Student: The target is the tryptophan decarboxylase 2-like protein of Branchiostoma floridae, possibly just one domain of it, and the binder is a nanobody.

Target sequence: MWLPLKMFGVGVFREALKEKLLLARYFHGKLKETGQFELPLEPELSVVLFRATAPPGVNINNFNQQLLDGLNSDGKIFMTPAVLSDQFYLRVCVLCFKAHIDHIDLCFSLIQDKRLYLWESLRSDA

Starting design: QVQLVESGGGSAQPGGSLRLSCAVSGSISYDAAIGWFRQAPGKQRELVARILRNGGLTNYADSVKGRFTISRDNGWNTVYLQSNSLKPEDSAVYYCNVRELNFRLRRRYDYWGQGTQVTVSS

The predicted pose of the binder on its target:
Amino acid sequence: MWLPLKMFGVGVFREALKEKLLLARYFHGKLKETGQFELPLEPELSVVLFRATAPPGVNINNFNQQLLDGLNSDGKIFMTPAVLSDQFYLRVCVLCFKAHIDHIDLCFSLIQDKRLYLWESLRSDA
Amino acid sequence: QVQLVESGGGSAQPGGSLRLSCAVSGSISYDAAIGWFRQAPGKQRELVARILRNGGLTNYADSVKGRFTISRDNGWNTVYLQSNSLKPEDSAVYYCNVRELNFRLRRRYDYWGQGTQVTVSS
């Protein structure tokens, strides 16, 4: 009796995991398609690492520190830093999202809007 | 209405220093970027240095990195450009700039000072 219920629970767990992995790949793909981010790793689990390219003359680690701090202080999404070989990256864990594509699209939109704000504020043209 | 008044320009020898000041009056957004451009005769106006009011992120032209430092007072009434190790190539009119973005209207607004001449002897 309990074995069949346990087996149903395992199947539901597998489907939830597949959805999260697909969402991580989706998010990674959206960032990659812009050409505005560096993605050092393919998504292996639910984690996506990325950093925005910076305008000429702007330190890319400082640019991405301010991007992270700005997004976190807005309070609509939360991300953590990751440092690989002295390079500053933003880390998103999709497992912390509700498993829905609209939430991923909101996260992407907020990142793009903040990046655009910083870029336009600091670009070198008169 | 934002008004920008530059001062501190003048003549210098190669290797010398000048400190430029930009007096900022009027209301500016705390999201504004404030900085310096320069224009030599026959050339386009080019960025020298910029600082974001919110967060303090700076942006320098490659030609001035390590030699020039942008800073400001606590009240953002004055923005400074400390210009060290001056070269003849730094000779130009230096303009203070305030850049504001209206994110809702997707518009960029730039305000300019009248400029101050910097001349570095050959």
């Amino acid at each position: 009796m309990w074995l069949p219920l346990k087996m149903f629970g395992v199947g539901v767990f597998r489907e939830a995991l597949k959805e999260k992995l697909l969402l991580a790949r989706y998010f990674h793909g959206k960032l990659k398609e812009t050409g505005q981010f560096e993605l050092p790793l393919e998504p292996e689990l639910s984690v996506v690492l990325f950093r925005a390219t910076a305008p000429p003359g702007v330190n890319i680690n400082n640019f991405n520190q301010q991007l992270l701090d700005g997004l976190n202080s807005d309070g609509k999404i939360f991300m953590t830093p990751a440092v690989l070989s002295d390079q500053f990256y933003l880390r998103v864990c999709v497992l912390c999202f509700k498993a829905h594509i609209d939430h991923i699209d909101l996260c992407f939109s907020l990142i793009q809007d903040k990046r655009l704000y910083l870029w336009e504020s600091l670009r070198s043209d008169a | 209405q934002v008004q920008l008044v530059e001062s501190g320009g003048g003549s210098a020898q190669p290797g010398g220093s000048l400190r430029l000041s930009c007096a900022v009056s009027g209301s500016i957004s705390y999201d504004a970027a404030i900085g310096w451009f320069r224009q030599a005769p026959g050339k386009q106006r080019e960025l020298v240095a910029r600082i974001l009011r919110n967060g303090g992120l700076t942006n320098y032209a490659d030609s001035v990195k390590g030699r020039f430092t942008i800073s400001r007072d606590n009240g953002w009434n004055t923005v400074y450009l400390q210009s060290n190790s001056l070269k003849p190539e730094d000779s130009a009119v230096y303009y203070c700039n305030v850049r504001e973005l209206n994110f809702r209207l997707r518009r960029r607004y730039d305000y300019w000072g009248q400029g101050t001449q910097v001349t570095v002897s050959s």

How does the nanobody sit?

Tutor: All structures and outcomes here are computed, and none is measured. Residues are numbered sequentially along each chain, without an antibody scheme. The binder's CDR1 and CDR3 lie against a target helix running from Asp113 to Leu122. CDR2 covers Leu122 and a neighbouring patch that includes the target's Val58 and Gln66. The target's tail, Arg123 to Ala126, rests on the framework and hydrogen-bonds to the binder's Arg50, Arg99 and Arg108.

Student: Taking this as the template, what does F103T in CDR3 do?

Tutor: Predicted binding is essentially unchanged, so the template stays. The binder's Phe103 lies against the target's Asp113, while the smaller threonine touches Tyr117 instead. The aromatic ring appears dispensable here.

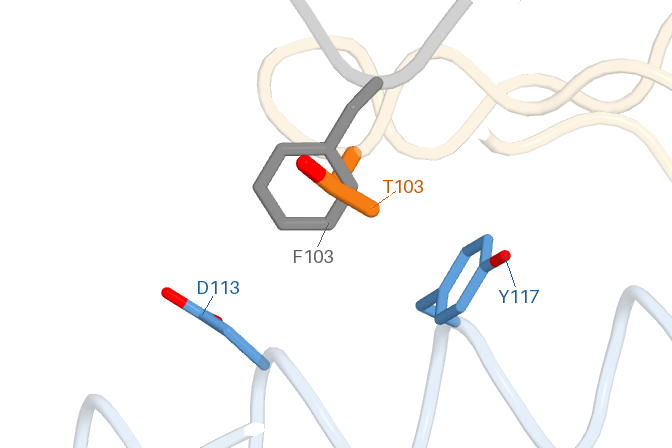
F103T beside the target's Asp113 and Tyr117, with the old side chain gray, the new one orange and target residues blue. Dashes in these pictures mark polar contacts in a single prediction; the text counts only contacts that most of the models share.

Student: What about R50D in CDR2?

Tutor: The modelled interaction gets much weaker. The binder's Arg50 leans on the target's Leu122 and hydrogen-bonds to the backbone of Arg123, whereas the mutant has no reliable docking position. Aspartate is short and cannot donate that bond, which may explain the loss.

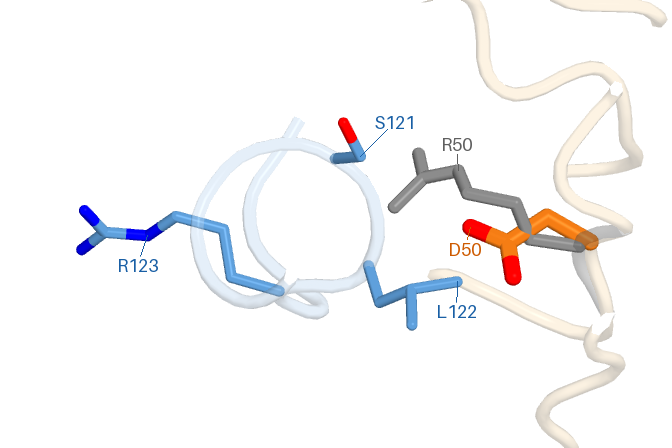
R50D laid onto the template's pose, with the target's Ser121, Leu122 and Arg123.

Student: And R108H in CDR3?

Tutor: It is predicted to impair binding severely. Although the binder's Arg108 sits near the like charge of the target's Arg123, it forms a salt bridge with Asp125 and a hydrogen bond to the Ala126 backbone. With histidine, the placement becomes uncertain. A shorter, mostly neutral side chain probably cannot hold the acidic tail in the same way.

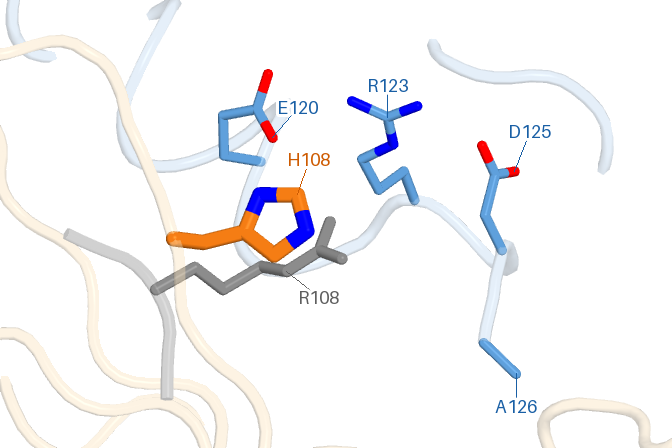
R108H with the target's Glu120, Arg123, Asp125 and Ala126.

Student: How does T58S in CDR2 fare?

Tutor: The modelled interaction gets weaker. The binder's Thr58 only grazes the target's Gly57 and Val58, yet the serine mutant cannot be placed with confidence. The contacts do not explain this, though threonine's branched side chain might help CDR2 keep its shape.

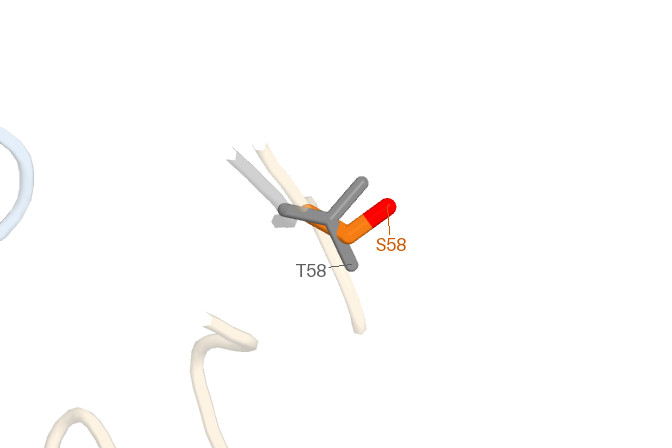
T58S, with no target residue near enough to be drawn.

Student: What happens with L101V in CDR3?

Tutor: This substitution is predicted to improve binding, and the mutant becomes the template. Valine touches the same target residues as leucine: Tyr117, Glu120 and Ser121. Nearby, the binder's Arg99 gains a hydrogen bond to the Glu120 backbone and Arg108 gains a salt bridge to its side chain, while Leu52 loses touch with the target's Leu122, and Lys65 with Gly57. Perhaps the shorter side chain lets CDR3 settle more snugly on the helix.

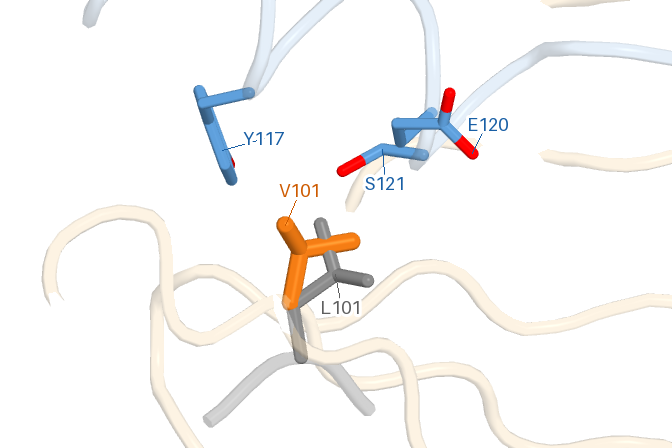
L101V against the target's Tyr117, Glu120 and Ser121.

Student: What does G55D in CDR2 do?

Tutor: It makes the modelled interaction far weaker. The binder's Gly55 just brushes the target's Gln66, and with aspartate no dependable pose emerges. So faint a contact explains little, but the loop may accommodate the added charge and bulk poorly.

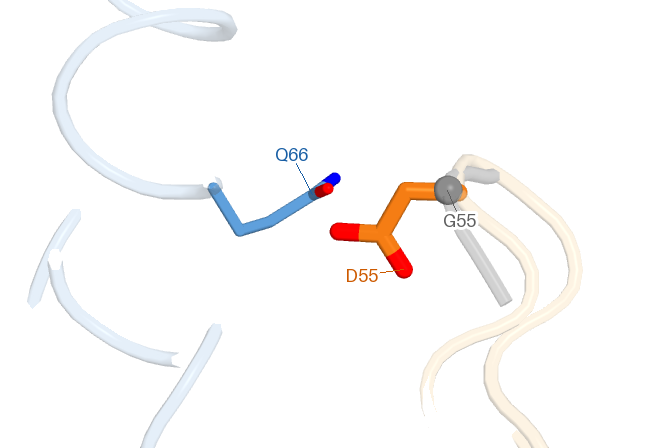
G55D superimposed on the template's pose, near the target's Gln66.

Student: And N59L, in the same loop?

Tutor: That is predicted to impair binding. In the template, the binder's Asn59 rests on the target's Gly57 and Val58 and hydrogen-bonds to the Leu122 backbone. Leucine touches all three but cannot make the bond. A side chain with some polar character seems to suit this spot better.

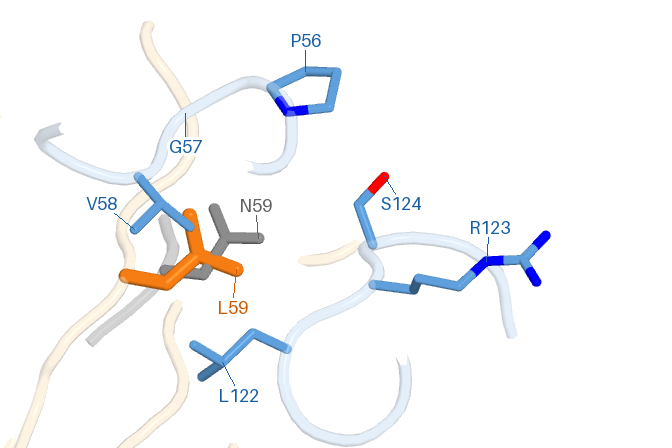
N59L among target residues including Gly57, Val58 and Leu122.

Student: What comes of R108Y?

Tutor: The modelled interaction gets weaker. The binder's Arg108 now forms salt bridges with the target's Glu120 and Asp125, besides its bond to Ala126, whereas tyrosine merely skims Glu120 and Ala126. The binder's Leu52 regains Leu122, but Arg50 loses it, and Arg99 loses its contacts with Glu120 and Ser121. Together with the histidine mutant, this suggests that the position needs a long, positively charged side chain.

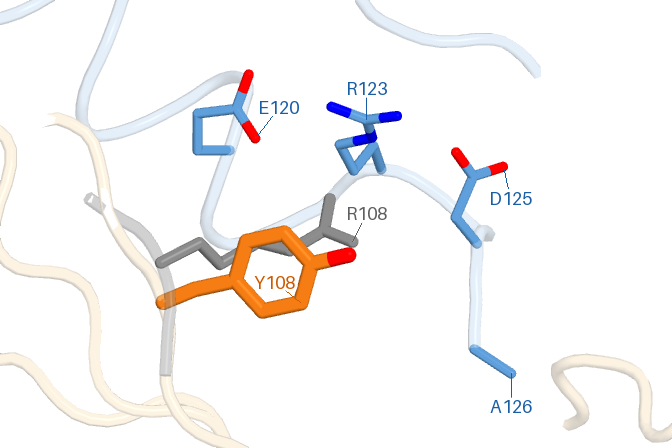
R108Y with the target's Glu120, Arg123, Asp125 and Ala126.

Student: What if D31W, G55S, L57W and T58F come together?

Tutor: They are predicted to impair binding heavily, and the mutant has no trustworthy pose. In the template, the binder's Asp31 in CDR1 contacts the target's Tyr117, and Leu57 nestles among Val58, Asn62, Phe63 and Leu122. The binder's Gly55 hardly reaches Gln66, and Thr58 has no consistent partner. The large new rings could crowd the interface or distort the loops, but no single substitution can be blamed.

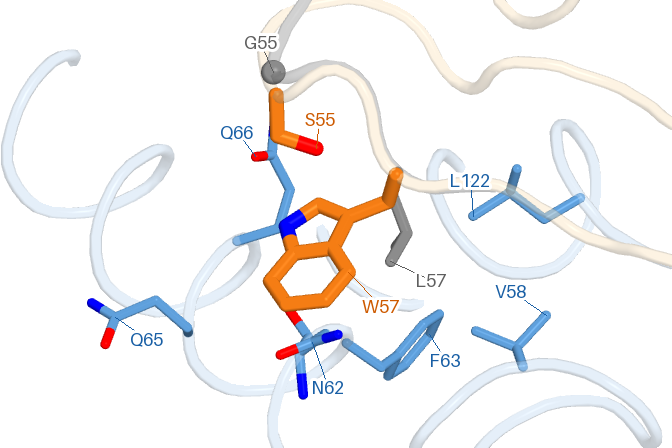
L57W and G55S laid onto the template's pose, with target residues including Val58, Asn62, Phe63, Gln66 and Leu122.

Student: How about R99E in CDR3?

Tutor: The modelled interaction becomes much weaker. The binder's Arg99 lies on the target's Ser121 and hydrogen-bonds to the backbone of Glu120, Arg123 and Asp125, where the helix gives way to the tail. With glutamate, the docking is unresolved. Glutamate cannot donate to backbone carbonyls, and it would probably repel the acidic side chains nearby.

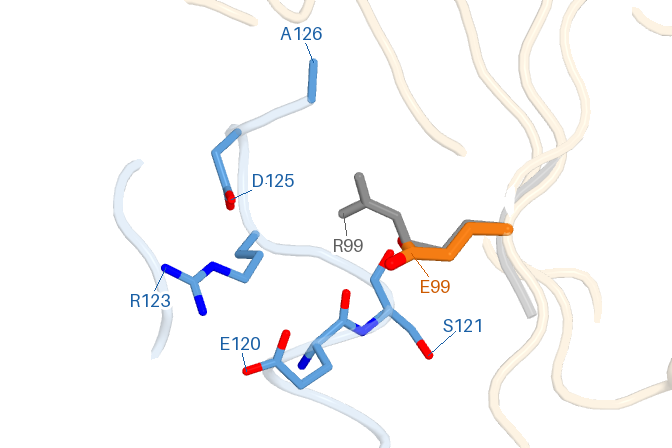
R99E overlaid on the template's pose, with the target's Glu120, Ser121, Arg123, Asp125 and Ala126.

Student: What does D31M in CDR1 do?

Tutor: It is predicted to impair binding greatly. The binder's Asp31 sits against the target's Tyr117 and shares a backbone hydrogen bond with it, while the methionine mutant finds no convincing fit. A backbone bond could in principle survive the substitution, so the cause is unclear. The short, polar aspartate may help position the loop.

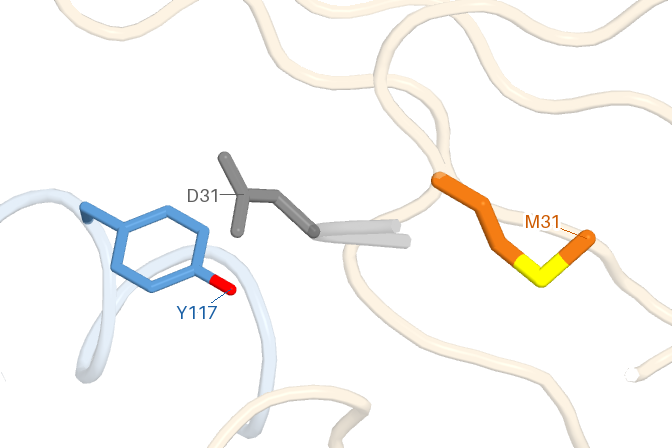
D31M placed on the template's pose, beside the target's Tyr117.

Student: And A33R, also in CDR1?

Tutor: The modelled interaction is far weaker with this substitution. The binder's Ala33 sits directly against the target's Ser121, and the arginine mutant has no secure placement. There is probably too little room against the helix for such a long side chain.

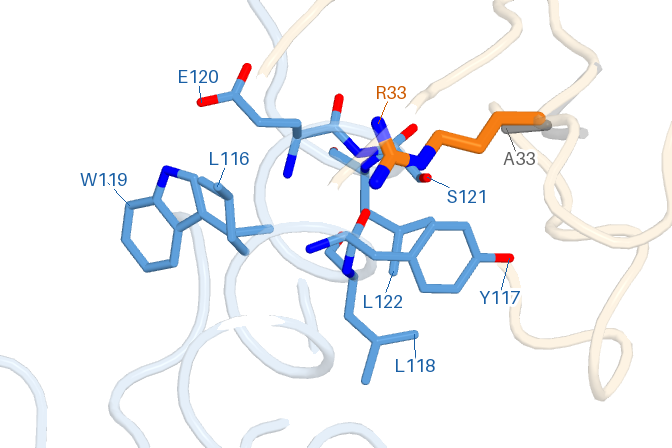
A33R laid onto the template's pose, with the target's Leu116 through Leu122.

Student: What about A33S?

Tutor: The modelled interaction gets stronger, so Ser33 joins Val101 in the template. Serine keeps alanine's contact with the target's Ser121 and adds a hydrogen bond to its backbone. Meanwhile the binder's Arg50 loses its bond to Arg123, and Arg108 its salt bridge to Glu120. Serine is plausibly small enough to fit while offering a useful hydroxyl.

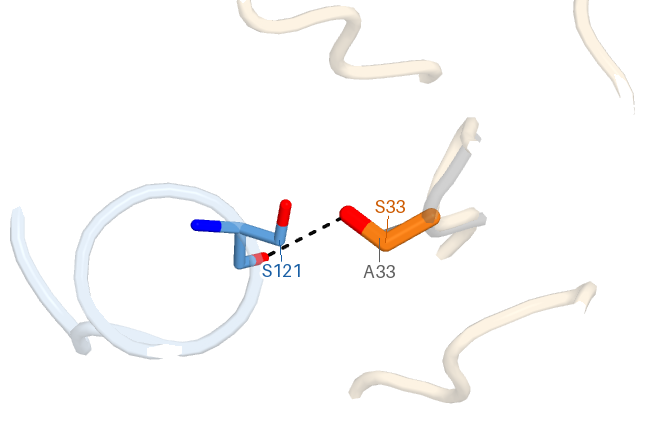
A33S next to the target's Ser121.

Student: How do G55S, L57Y, N59H and F103V fare together?

Tutor: The combination is predicted to improve binding, and all four enter the template. Ser55, like glycine, scarcely meets the target's Gln66. Tyr57 keeps leucine's contacts with Gln66 and Leu122 but gives up Val58, Asn62 and Phe63. His59 rests on Val58, without asparagine's contact with Gly57 or its backbone bonds to Pro56 and Leu122. Val103 touches Tyr117 as well as Asp113.

Elsewhere, the binder's Arg50 gains a bond to the Ser121 backbone, Leu52 returns to Leu122, and Asn54 bonds to Tyr117 instead of Gln66. The binder's Ser33 loses its contacts with Ser121. CDR2 seems to shift its grip toward the helix, but the gain cannot be assigned to any one substitution.

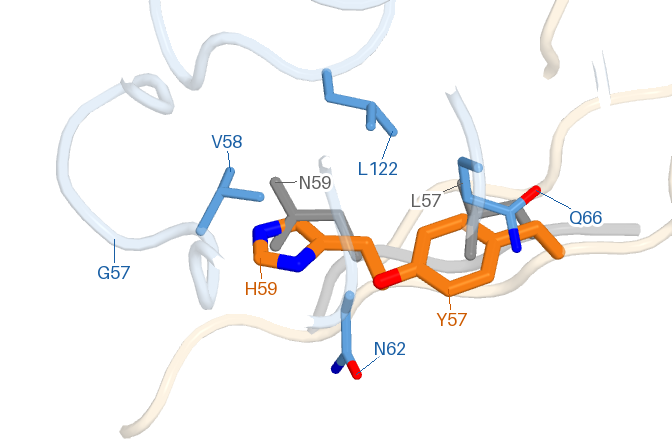
L57Y and N59H, with the previous binder laid onto the new pose, near the target's Gly57, Val58, Asn62, Gln66 and Leu122.

Student: What happens with Y57D?

Tutor: The modelled interaction gets much weaker. The binder's Tyr57 spans the target's Gln66 and Leu122, but aspartate reaches only Gln66. Leucine and tyrosine both cover Leu122, so the likely problem is replacing that nonpolar cover with a short, charged group.

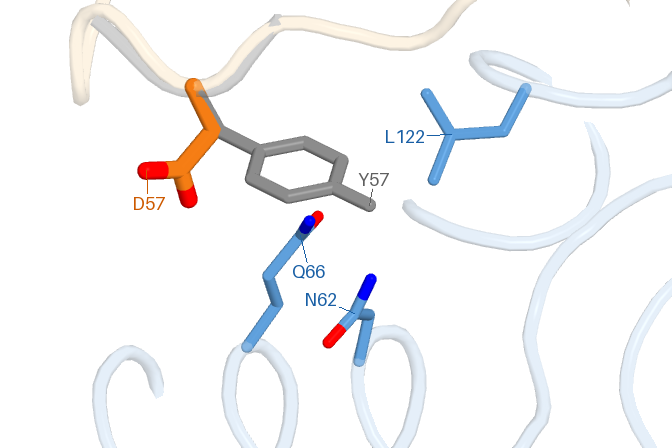
Y57D with the target's Asn62, Gln66 and Leu122.

Student: And L52D in CDR2?

Tutor: A large impairment of binding is predicted. The binder's Leu52 lies against the target's Leu122, whereas aspartate touches Tyr117 and hydrogen-bonds to it. The binder also loses the bond from Asp31 to Tyr117, the bond from Arg50 to Ser121 and the contact of Phe37 with Asp125. The new bond apparently cannot make up for placing a charge beside a hydrophobic patch and disturbing these contacts.

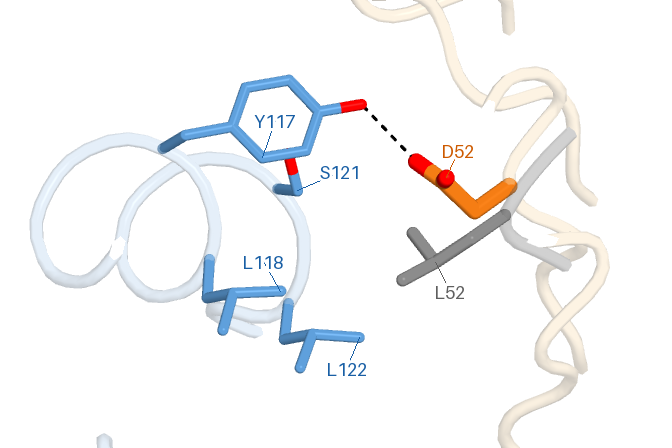
L52D with the target's Tyr117, Leu118, Ser121 and Leu122.

Student: What do L52Q, H59M, R99N and V103K do together?

Tutor: They leave the modelled interaction far weaker, with no clear binding position. The substitutions replace the binder's Leu52 on the target's Leu122, His59 on Val58, Val103 on Asp113 and Tyr117, and Arg99 with its backbone bonds. The earlier single mutants make positions 52 and 99 plausible culprits, but this mutant cannot separate the effects.

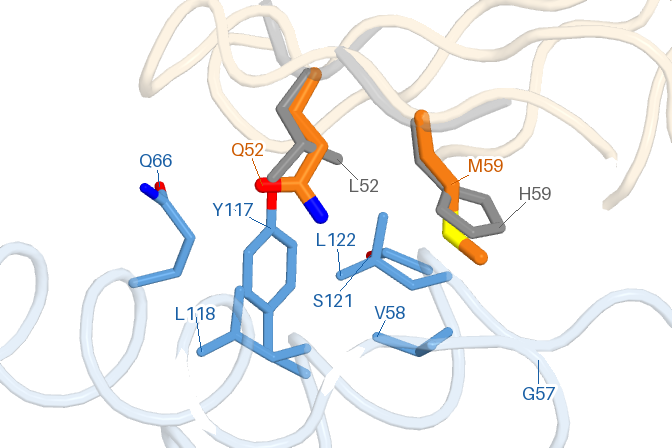
L52Q and H59M overlaid on the template's pose, with target residues including Val58, Tyr117 and Leu122.

Student: Which design comes out best overall?

Tutor: The template carrying A33S, G55S, L57Y, N59H, L101V and F103V. Its modelled interaction is far stronger than the starting design's, and its interface is predicted with confidence.

Final design: QVQLVESGGGSAQPGGSLRLSCAVSGSISYDASIGWFRQAPGKQRELVARILRNSGYTHYADSVKGRFTISRDNGWNTVYLQSNSLKPEDSAVYYCNVREVNVRLRRRYDYWGQGTQVTVSS

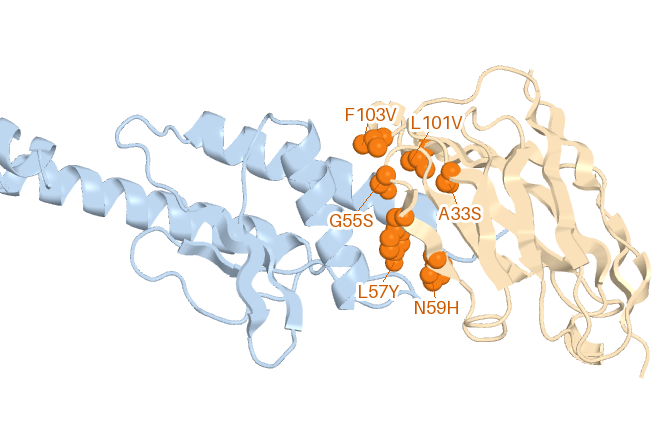
The final complex, with the target pale blue, the binder pale orange and side chains that differ from the start as orange spheres.

Student: So what does this target want from a binder?

Tutor: The predictions favor arginines at binder positions 50, 99 and 108, which bond to the backbone at the end of the target's helix and along its tail, with Arg108 also pairing with an acidic side chain. Framework residues such as Phe37, Leu47 and Trp112 support that tail. Around the target's Leu122, the predictions favor nonpolar surface from the binder's Leu52 and from tyrosine or leucine at 57.

Along the helix, compact binder side chains fare well: serine at 33, valine at 101 and the original Asp31. Position 103 is more tolerant. Thr58 is worth keeping, and 59 appears to prefer some polarity, though His59, Ser55, Tyr57 and Val103 show a predicted benefit only as a group. The predictions argue against acidic residues at binder positions 50, 52, 55, 57 and 99, against bulky replacements at 31 or 33, and against giving up the charge at 108.